# Fitting a minibinder to the tryptophan synthase alpha chain

Let's begin with the surface our binder covers. It is a patch of loops and helices on the tryptophan synthase alpha chain from Salinispora arenicola, rich in acidic side chains, with hydrophobic ones in between. Every structure and outcome here is a computed prediction, and none comes from an experiment.

Here is the target: MSHIGVAFDKARAEGRAVLVGCMPAGFPTVEGSIAAMTAMVEAGVDVIEVEIPYSDPVMDGPVIQRASDIALAGGVRVADTLRIIEAVAATGVPVVTMTYWNPVEQYGVDAFARDLAAAGGTGLITPDLIPDEAQEWLAASDAHGLDRTFLVAPSSTDTRLEMTVEHCRGFVYATALMGVTGARTQASAAAPVLVSRVRGVTDLPVGVGLGTGTGAQASTVAGFADGVIVGSALIRCLLDAPSLPAGLTALRALSAELAAGVRTPAH

And here is our 80-residue starting binder: MKLSKEEIIKIVREKLKEVVLSYYKNEEEAERYLRKYGFNVDEYYIMSSDYGIIKIYPGEDYVRLIITKGDKVYLSYVDL

A model of the two together, with the target as the first chain:
Amino acid sequence: MSHIGVAFDKARAEGRAVLVGCMPAGFPTVEGSIAAMTAMVEAGVDVIEVEIPYSDPVMDGPVIQRASDIALAGGVRVADTLRIIEAVAATGVPVVTMTYWNPVEQYGVDAFARDLAAAGGTGLITPDLIPDEAQEWLAASDAHGLDRTFLVAPSSTDTRLEMTVEHCRGFVYATALMGVTGARTQASAAAPVLVSRVRGVTDLPVGVGLGTGTGAQASTVAGFADGVIVGSALIRCLLDAPSLPAGLTALRALSAELAAGVRTPAH
Amino acid sequence: MKLSKEEIIKIVREKLKEVVLSYYKNEEEAERYLRKYGFNVDEYYIMSSDYGIIKIYPGEDYVRLIITKGDKVYLSYVDL
């Protein structure tokens, strides 16, 4: 296990942001997803975000939705996701898991937290869980030493933003790419303001999900955020490739470009 | 101060493009979640939107939404 705070501390000491790379578990297959995540780590990704596939994840956009559909059609199960987490954690980088809440409830919240910790996962990003309804998760994450990452958004009121951040452990996920249709709106203008609001109430690192897909965009986000979270662009490397080896080649190249970008924060 | 129905609907309409959506198999499953957390599933406001029919379940400093679009059902929330 690598503590996610260690990754953020290291990046801060180096004058850069953490690069978080997202990939759905079981996309394109269980072994293909392990290969992809390993390739991302080798190319300079600091933290892997493993996404548990969920039907119709509309707010994540069409790329992530398609990749999740492929993983589900391939029969990925929660046990497969835990095996993937274990394999990637063995590389030595922190592995955080993103999941919608219903699958965790169906598994059993404490049982999932226990098995996640045993696999070497650091914690959960729970986009659709709010702290008001998270008592079971707060207890389970405390019992098993797991981080908790709730989302904050530009639409969060100041009162609710502070309450939400109080319950985070590890880092805060500031998102500017949420919506009923998954459409991107004024995300790039809103994100620095949101990060500033979060820093007013916590010393936790702030990661930003913004649809970043190039080293230049990563450099821009690194100028105001502690973490740059990239999903769709990395996933597209595999979706658009004629084969897994070609996709992994493209994925390594983009991961290296993004890693270079977070090392040159734009101010 | 308690917000009126009209004030809540206005806030939901303003924030709807930025809400987090959780897919549910059907409305009964989404209602089961809401009952678990103390919401009265028989007391809600209805509004129409480009994104579907929205049932708004009032809370003190946030509301829960069940959004139905075609055969798809989503659970969401809005800060007040």
């Amino acid at each position: 296990m690598s503590h996610i705070g260690v990754a953020f501390d290291k990046a801060r000491a180096e004058g850069r942001a953490v690069l978080v790379g997202c990939m759905p578990a079981g996309f394109p297959t269980v072994e293909g997803s392990i290969a992809a995540m390993t390739a991302m780590v080798e190319a300079g990704v600091d933290v892997i975000e493993v996404e548990i596939p969920y039907s119709d994840p509309v707010m994540d956009g069409p790329v992530i939705q398609r990749a999740s559909d492929i993983a589900l059609a391939g029969g990925v199960r929660v046990a497969d996701t835990l095996r993937i987490i274990e394999a990637v954690a063995a590389t030595g980088v922190p592995v955080v898991t993103m999941t919608y809440w219903n699958p965790v409830e169906q598994y059993g919240v404490d049982a999932f937290a226990r098995d996640l910790a045993a696999a070497g996962g650091t914690g959960l990003i729970t986009p659709d869980l709010i702290p008001d309804e998270a008592q079971e998760w707060l207890a389970a994450s405390d019992a098993h030493g797991l981080d908790r990452t709730f989302l904050v958004a530009p639409s969060s009121t100041d009162t609710r933003l502070e309450m939400t951040v109080e319950h985070c452990r590890g880092f805060v996920y500031a998102t500017a790419l949420m919506g009923v249709t998954g459409a991107r709106t004024q995300a790039s203008a809103a994100a620095p303001v949101l990060v500033s609001r979060v820093r007013g109430v916590t010393d936790l690192p702030v990661g930003v999900g913004l649809g970043t897909g190039t080293g230049a965009q990563a450099s821009t986000v690194a100028g105001f955020a502690d973490g740059v979270i990239v999903g769709s662009a990395l996933i597209r490397c595999l979706l658009d490739a004629p084969s897994l080896p070609a996709g992994l080649t493209a994925l390594r190249a983009l991961s290296a470009e993004l890693a270079a970008g977070v090392r040159t924060p734009a101010h | 101060m308690k917000l009126s129905k009209e004030e809540i609907i206005k806030i939901v309409r303003e924030k709807l493009k930025e809400v987090v959506l959780s897919y549910y198999k059907n409305e009964e499953e989404a209602e089961r979640y809401l009952r678990k957390y103390g919401f009265n599933v028989d007391e809600y406001y209805i509004m129409s939107s480009d994104y579907g029919i929205i049932k708004i379940y009032p809370g003190e400093d946030y509301v829960r939404l069940i959004i139905t679009k075609g055969d798809k059902v989503y659970l969401s929330y809005v800060d007040l």

In each round, a script makes swaps in the parent sequence, meaning the best design so far, and we compare the result with that parent.

## Round 1: Tyr37→Leu/Tyr62→Trp

Both binder tyrosines hydrogen-bond to the target's Glu133: Tyr37 from the second helix, and Tyr62 from the third strand, where it also lies against Ile130, Asp132 and Arg160.

The pair is predicted to impair binding, and we keep the parent. The variant has no reliable docked arrangement, so we can't inspect its contacts or blame either swap.

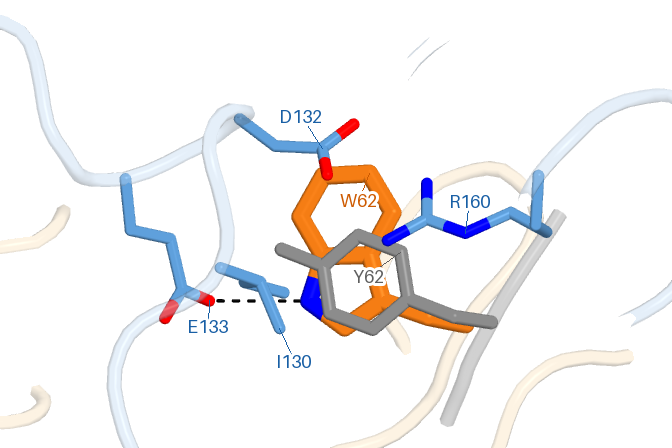
Tyr62→Trp beside the target's Ile130, Asp132, Glu133 and Arg160, with the old side chain gray, the new one orange and target residues blue. The close-ups each come from a single predicted structure, whose polar contacts are dashed; the text goes by what most predictions agree on, which may be fewer bonds.

## Round 2: Tyr23→His/Lys36→Arg

The binder's loop residue Tyr23 rests on the target's Tyr54, Ser55 and Asp56. Lys36, in the second helix, forms salt bridges with the target's Glu105 and Glu136.

Predicted binding barely moves, so the parent stays. His23 keeps a backbone hydrogen bond to Tyr54, while Arg36 bridges only to Glu105. Preserving the positive charge may be enough here.

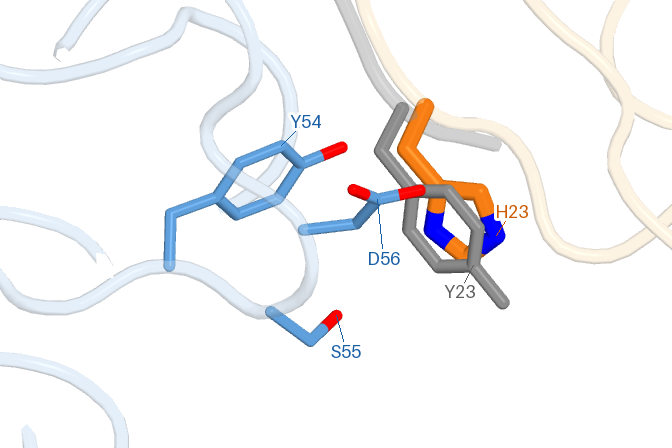
Tyr23→His near the target's Tyr54, Ser55 and Asp56.

## Round 3: Tyr62→Phe/Tyr74→Arg

We return to the binder's Tyr62 and its bond to Glu133. Tyr74, on the fourth strand, hydrogen-bonds to the target's Asp56 and touches Val58.

The prediction is about level, and neither swap is kept. Phe62 loses the bond but retains the packing, suggesting that the ring matters more than the hydroxyl. Arg74 trades the tyrosine's contacts for a salt bridge with Asp56.

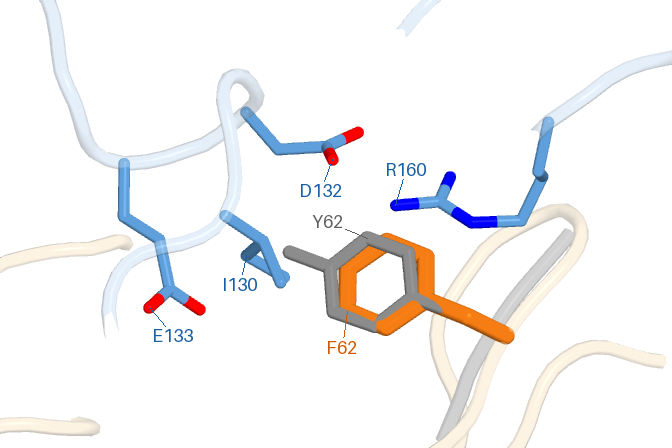
Tyr62→Phe among the target's Ile130, Asp132, Glu133 and Arg160.

## Round 4: Tyr23→Pro/Lys72→Arg

The binder's Tyr23 again starts along the target's Tyr54 to Asp56. Lys72, on the fourth strand, has a salt bridge with Asp56.

These swaps are predicted to improve binding, and both enter the parent sequence. Pro23 keeps the backbone bond and sits against Tyr54 and Tyr100, while Arg72 preserves the bridge. Proline may stiffen the loop and suit those aromatic neighbours, though we can't separate its effect from the arginine's.

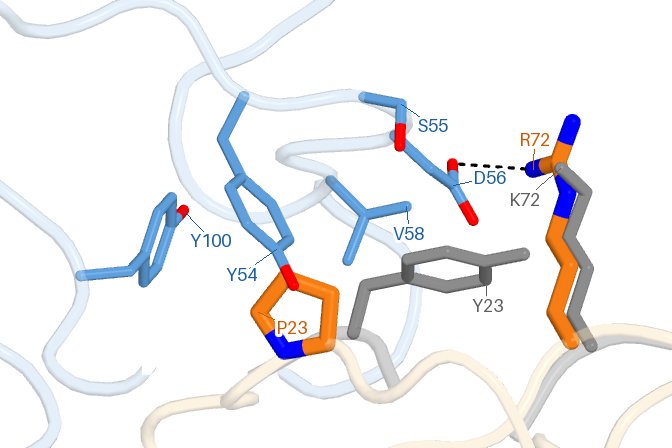
Tyr23→Pro/Lys72→Arg with the target's Tyr54, Ser55, Asp56, Val58 and Tyr100.

## Round 5: Tyr44→Phe/Asp79→Glu

The binder's Tyr44 lies in a loop without lasting target contact. Asp79, on the fourth strand, hydrogen-bonds to the target's Thr157 and pairs with Arg160.

Predicted binding is essentially unchanged, and the parent stands. Phe44 is just as uninvolved. Glu79 still reaches Arg160 and the Thr157 backbone, so either acid seems to serve.

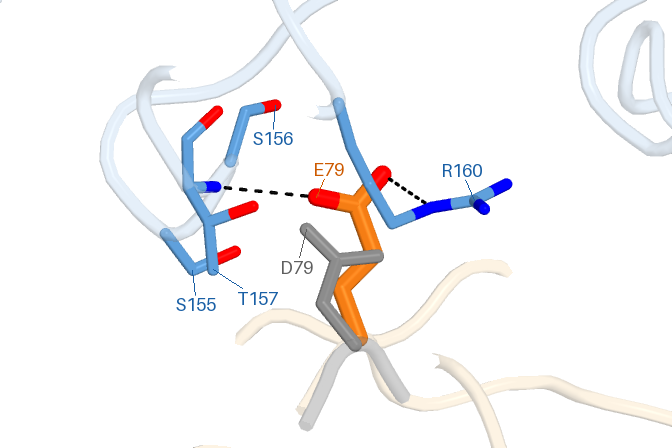
Asp79→Glu beside the target's Ser155, Ser156, Thr157 and Arg160.

## Round 6: Lys17→Gln/Glu18→Ser

In the binder's first helix, Lys17 only grazes the target's Met178 to Val180, and Glu18 hydrogen-bonds to Ser155.

We see no real shift in predicted binding and pass over both swaps. Gln17 makes a backbone bond with Val180, and Ser18 still bonds to Ser155. Neither charge appears essential.

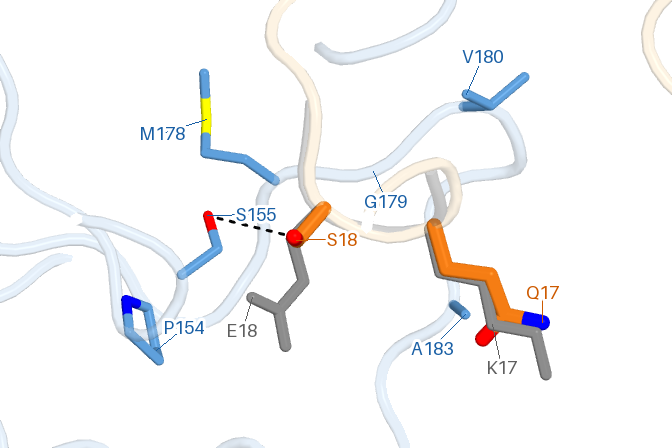
Lys17→Gln/Glu18→Ser near the target's Pro154, Ser155, Met178, Gly179, Val180 and Ala183.

## Round 7: Val20→Ile/Arg64→Lys

The binder's Val20, in a loop, nestles against the target's Pro127 and Asp128. Arg64, on the third strand, forms a salt bridge with Glu133.

This combination is predicted to improve binding and becomes the parent. Ile20 additionally reaches Met59 and Met178, while Lys64 keeps the bridge and settles against Glu133. An extra carbon plausibly fills hydrophobic space better, but either swap could supply the gain.

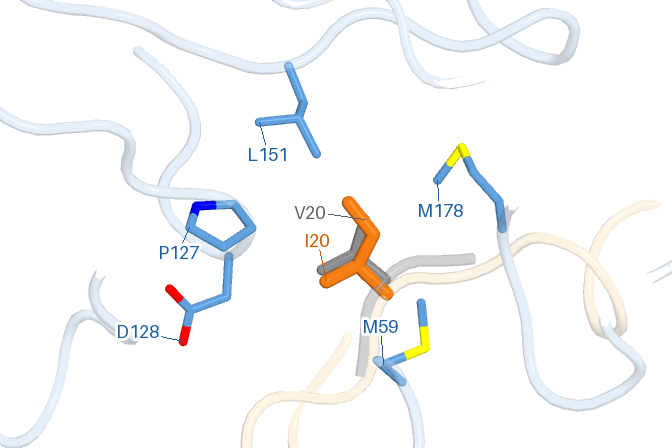
Val20→Ile among the target's Met59, Pro127, Asp128, Leu151 and Met178.

## Round 8: Glu18→Phe/Arg72→Glu

The binder's Glu18 is bonded to the target's Ser155, and Arg72 is paired with Asp56.

Binding is predicted to stay much the same, so we keep the parent. Phe18 leans on Ser155 without the hydrogen bond, and Glu72 loses steady contact with the target. Even a charge reversal is tolerated, so the bridge from position 72 may contribute little.

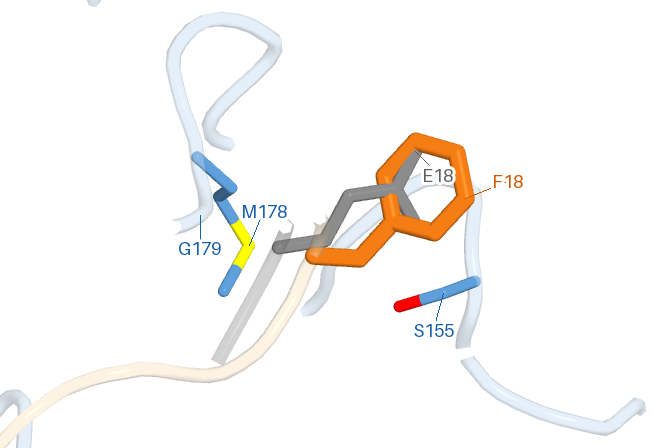
Glu18→Phe beside the target's Ser155, Met178 and Gly179.

## Round 9: Gly59→Lys/Arg72→Lys

The binder's Gly59 sits in a loop with no stable target contact, while Arg72 lies against the target's Asp56 in a salt bridge.

Together the swaps are predicted to improve binding, and we carry both forward. Lys59 finds no partner, and the restored Lys72 keeps the bridge. Elsewhere, the binder's Lys15 regains contact with Ser155 and its Tyr33 meets Glu105, but other contacts fade. Added positive charge might suit this acidic surface; the contacts give no clear explanation.

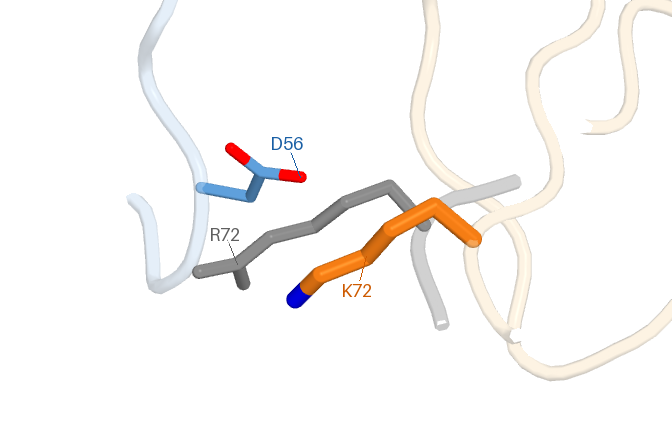
Arg72→Lys beside the target's Asp56.

## Round 10: Lys36→Leu/Tyr51→Glu

The binder's Lys36 spans the target's Glu105 and Glu136, and Tyr51, in a loop, rests on Val180.

The variant is predicted to impair binding and is set aside. Leu36 touches Glu105 but cannot form salt bridges, and Glu51 leaves Val180. Losing the charge pairing is a likely cost, although the missing ring could count too.

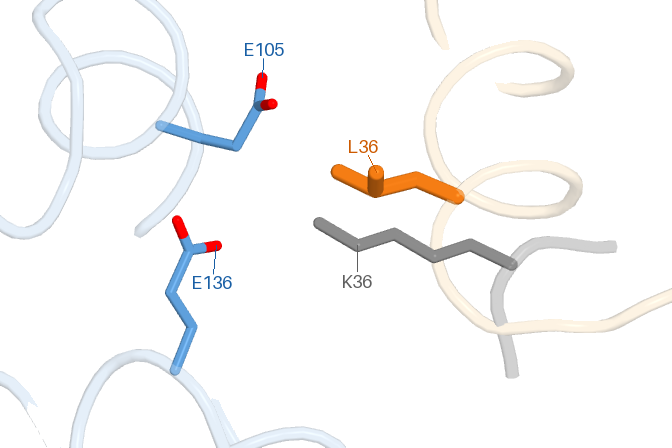
Lys36→Leu with the target's Glu105 and Glu136.

## Round 11: Ser22→Asn/Lys36→Tyr

In the binder, loop residue Ser22 hydrogen-bonds to the target's Asp128, and Lys36 holds its glutamate partners.

This pair is predicted to impair binding severely, so the parent remains. Asn22 keeps serine's contacts, whereas Tyr36 offers only a hydrogen bond to Glu136. The binder's Tyr24 also leaves Asn102. Suspicion falls on the bulky, neutral ring at 36.

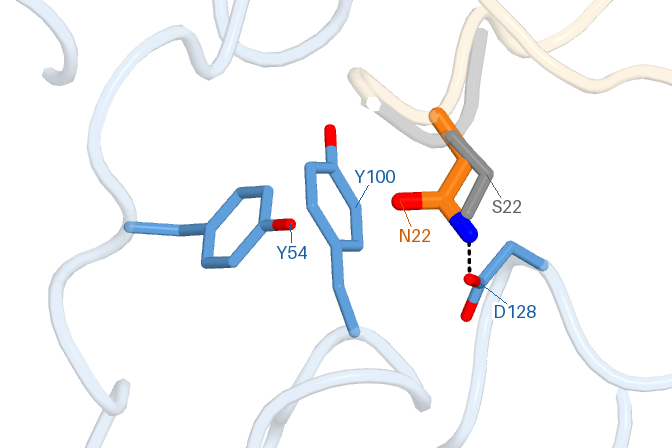
Ser22→Asn near the target's Tyr54, Tyr100 and Asp128.

## Round 12: Lys36→Tyr/Asp61→Glu

Alongside Lys36, with its bridges to Glu105 and Glu136, we change the binder's Asp61. This loop residue pairs with the target's Arg160 while sitting near the like-charged Asp132.

Predicted binding falls sharply, and both swaps are dropped. Glu61 retains the Arg160 bridge, but Tyr36 scarcely reaches Glu136, and Tyr24 again loses Asn102. Tyr36 is common to both large losses, which implicates it, though it is never tested alone.

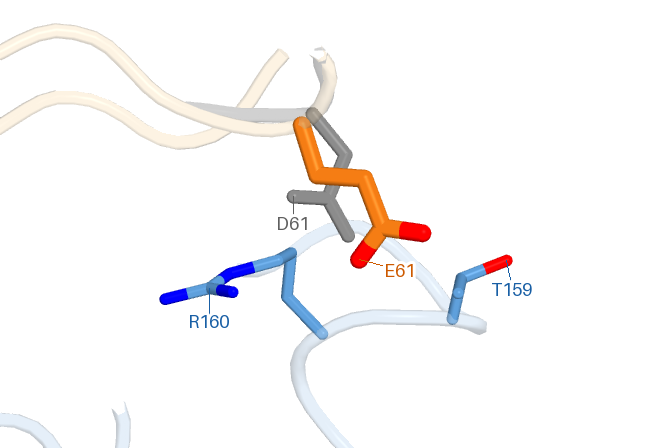
Asp61→Glu beside the target's Thr159 and Arg160.

## Round 13: Lys36→Leu/Asp61→Gly

The same binder positions change: Lys36, paired with the target's Glu105 and Glu136, and Asp61, paired with Arg160.

The swaps are predicted to impair binding, leaving the parent in place. Leu36 just brushes Glu105, and Gly61 has no lasting contact. The drop is smaller than with Tyr36, so a ring there may carry a cost beyond the missing charge.

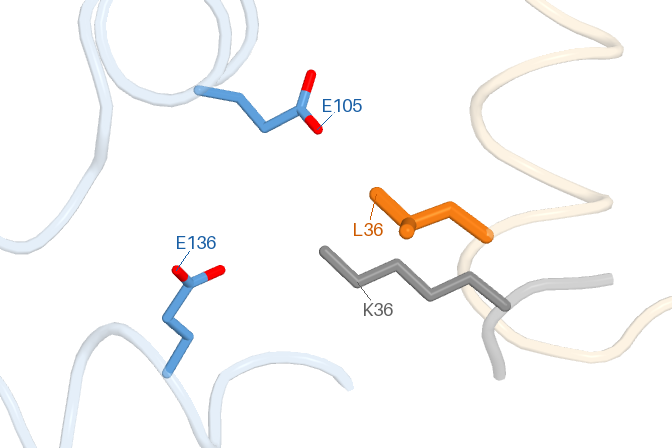
Lys36→Leu shown against the target's Glu105 and Glu136.

## Round 14: Val19→Ala/Ile46→Glu

The binder's loop residue Val19 skims the target's Met59, Gly179 and Val180. Ile46, on the first strand, has no steady target contact.

The result is predicted to improve binding, and both swaps join the parent sequence. Neither new residue holds onto the target, so the contacts don't account for the gain. An effect on the binder's own shape is possible.

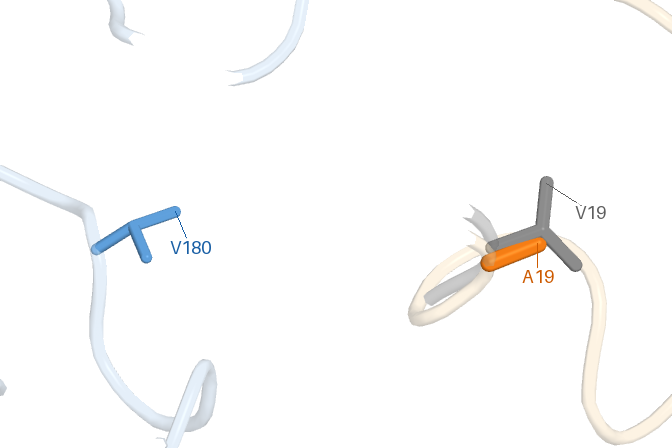
Val19→Ala near the target's Val180.

## Round 15: Asp61→Trp/Lys72→Tyr

Here the binder's Asp61 bridges to the target's Arg160, and its Lys72 to Asp56.

These changes are predicted to impair binding, and we discard them. Trp61 hardly meets Arg160, Tyr72 merely rests on Asp56, and the binder's Asp79 slips away from Thr157. Since round 8 tolerates losing the bridge at 72, the bulky tryptophan is the likelier cause.

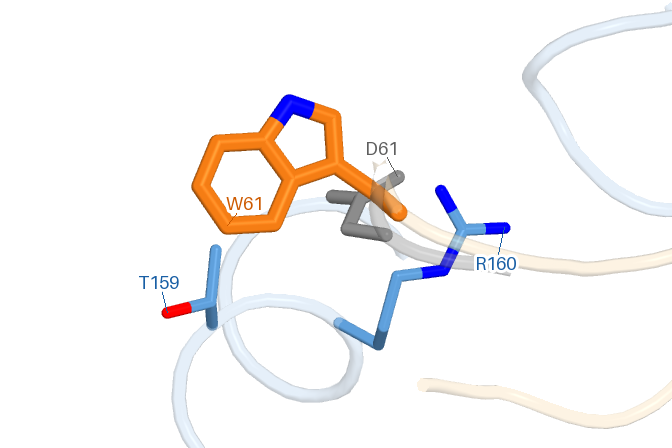
Asp61→Trp beside the target's Thr159 and Arg160.

## Round 16: Lys36→Arg/Tyr74→Phe

The binder's Lys36 pairs with the target's Glu105 and Glu136, while Tyr74 bonds to Asp56 and lies against Val58.

There is little difference in predicted binding, and the parent holds. Arg36 again bridges to Glu105, supporting the idea that charge is what counts. Phe74 moves onto Met59, perhaps offsetting its lost contacts.

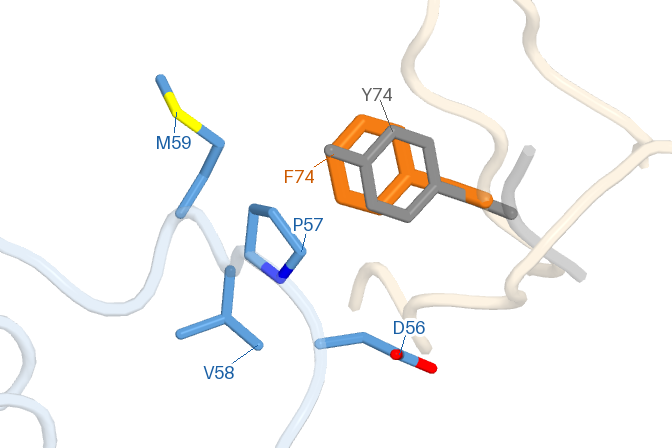
Tyr74→Phe near the target's Asp56, Pro57, Val58 and Met59.

## The resulting design

Our best design comes from round 14: MKLSKEEIIKIVREKLKEAILSPYKNEEEAERYLRKYGFNVDEYYEMSSDYGIIKIYPKEDYVKLIITKGDKVYLSYVDL

It carries Val19→Ala/Val20→Ile/Tyr23→Pro/Ile46→Glu/Gly59→Lys/Arg64→Lys. It is predicted to bind far better than the start, with a confidently modelled interface.

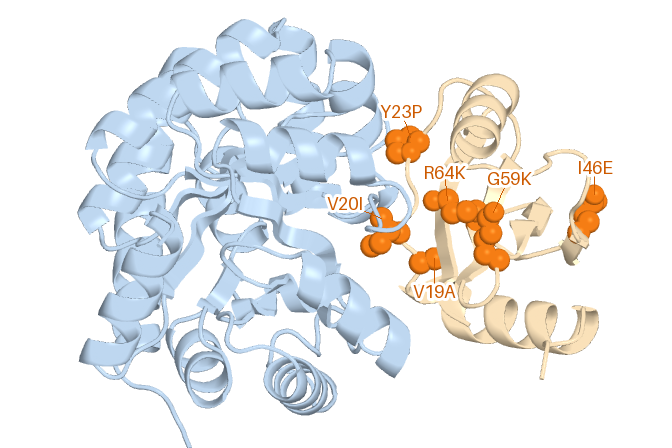
The whole final complex, with the target pale blue, the binder pale orange and side chains that differ from the start as orange spheres.

## What this target wants

Most clearly, the predictions favor a positive side chain at binder position 36, facing the target's Glu105 and Glu136. Lysine or arginine serves, while every variant with leucine or tyrosine there fares worse. Nearby, the binder's Tyr33, Tyr37 and Lys64 gather around the target's Glu133.

In the binder's loop, the favored design places isoleucine at 20 against the target's Met59 and Pro127, a small hydrogen-bonding residue at 22 against Asp128, and proline at 23 against Tyr100. It keeps tyrosine at 62 over Ile130, where phenylalanine also works, and acids at 61 and 79 facing Arg160. Binder positions 18, 72 and 74 look more forgiving.

Because the swaps come in pairs, these preferences remain inferences. The predictions argue against neutralizing position 36, especially with tyrosine, and more tentatively against tryptophan at 61 or combining leucine at 37 with tryptophan at 62.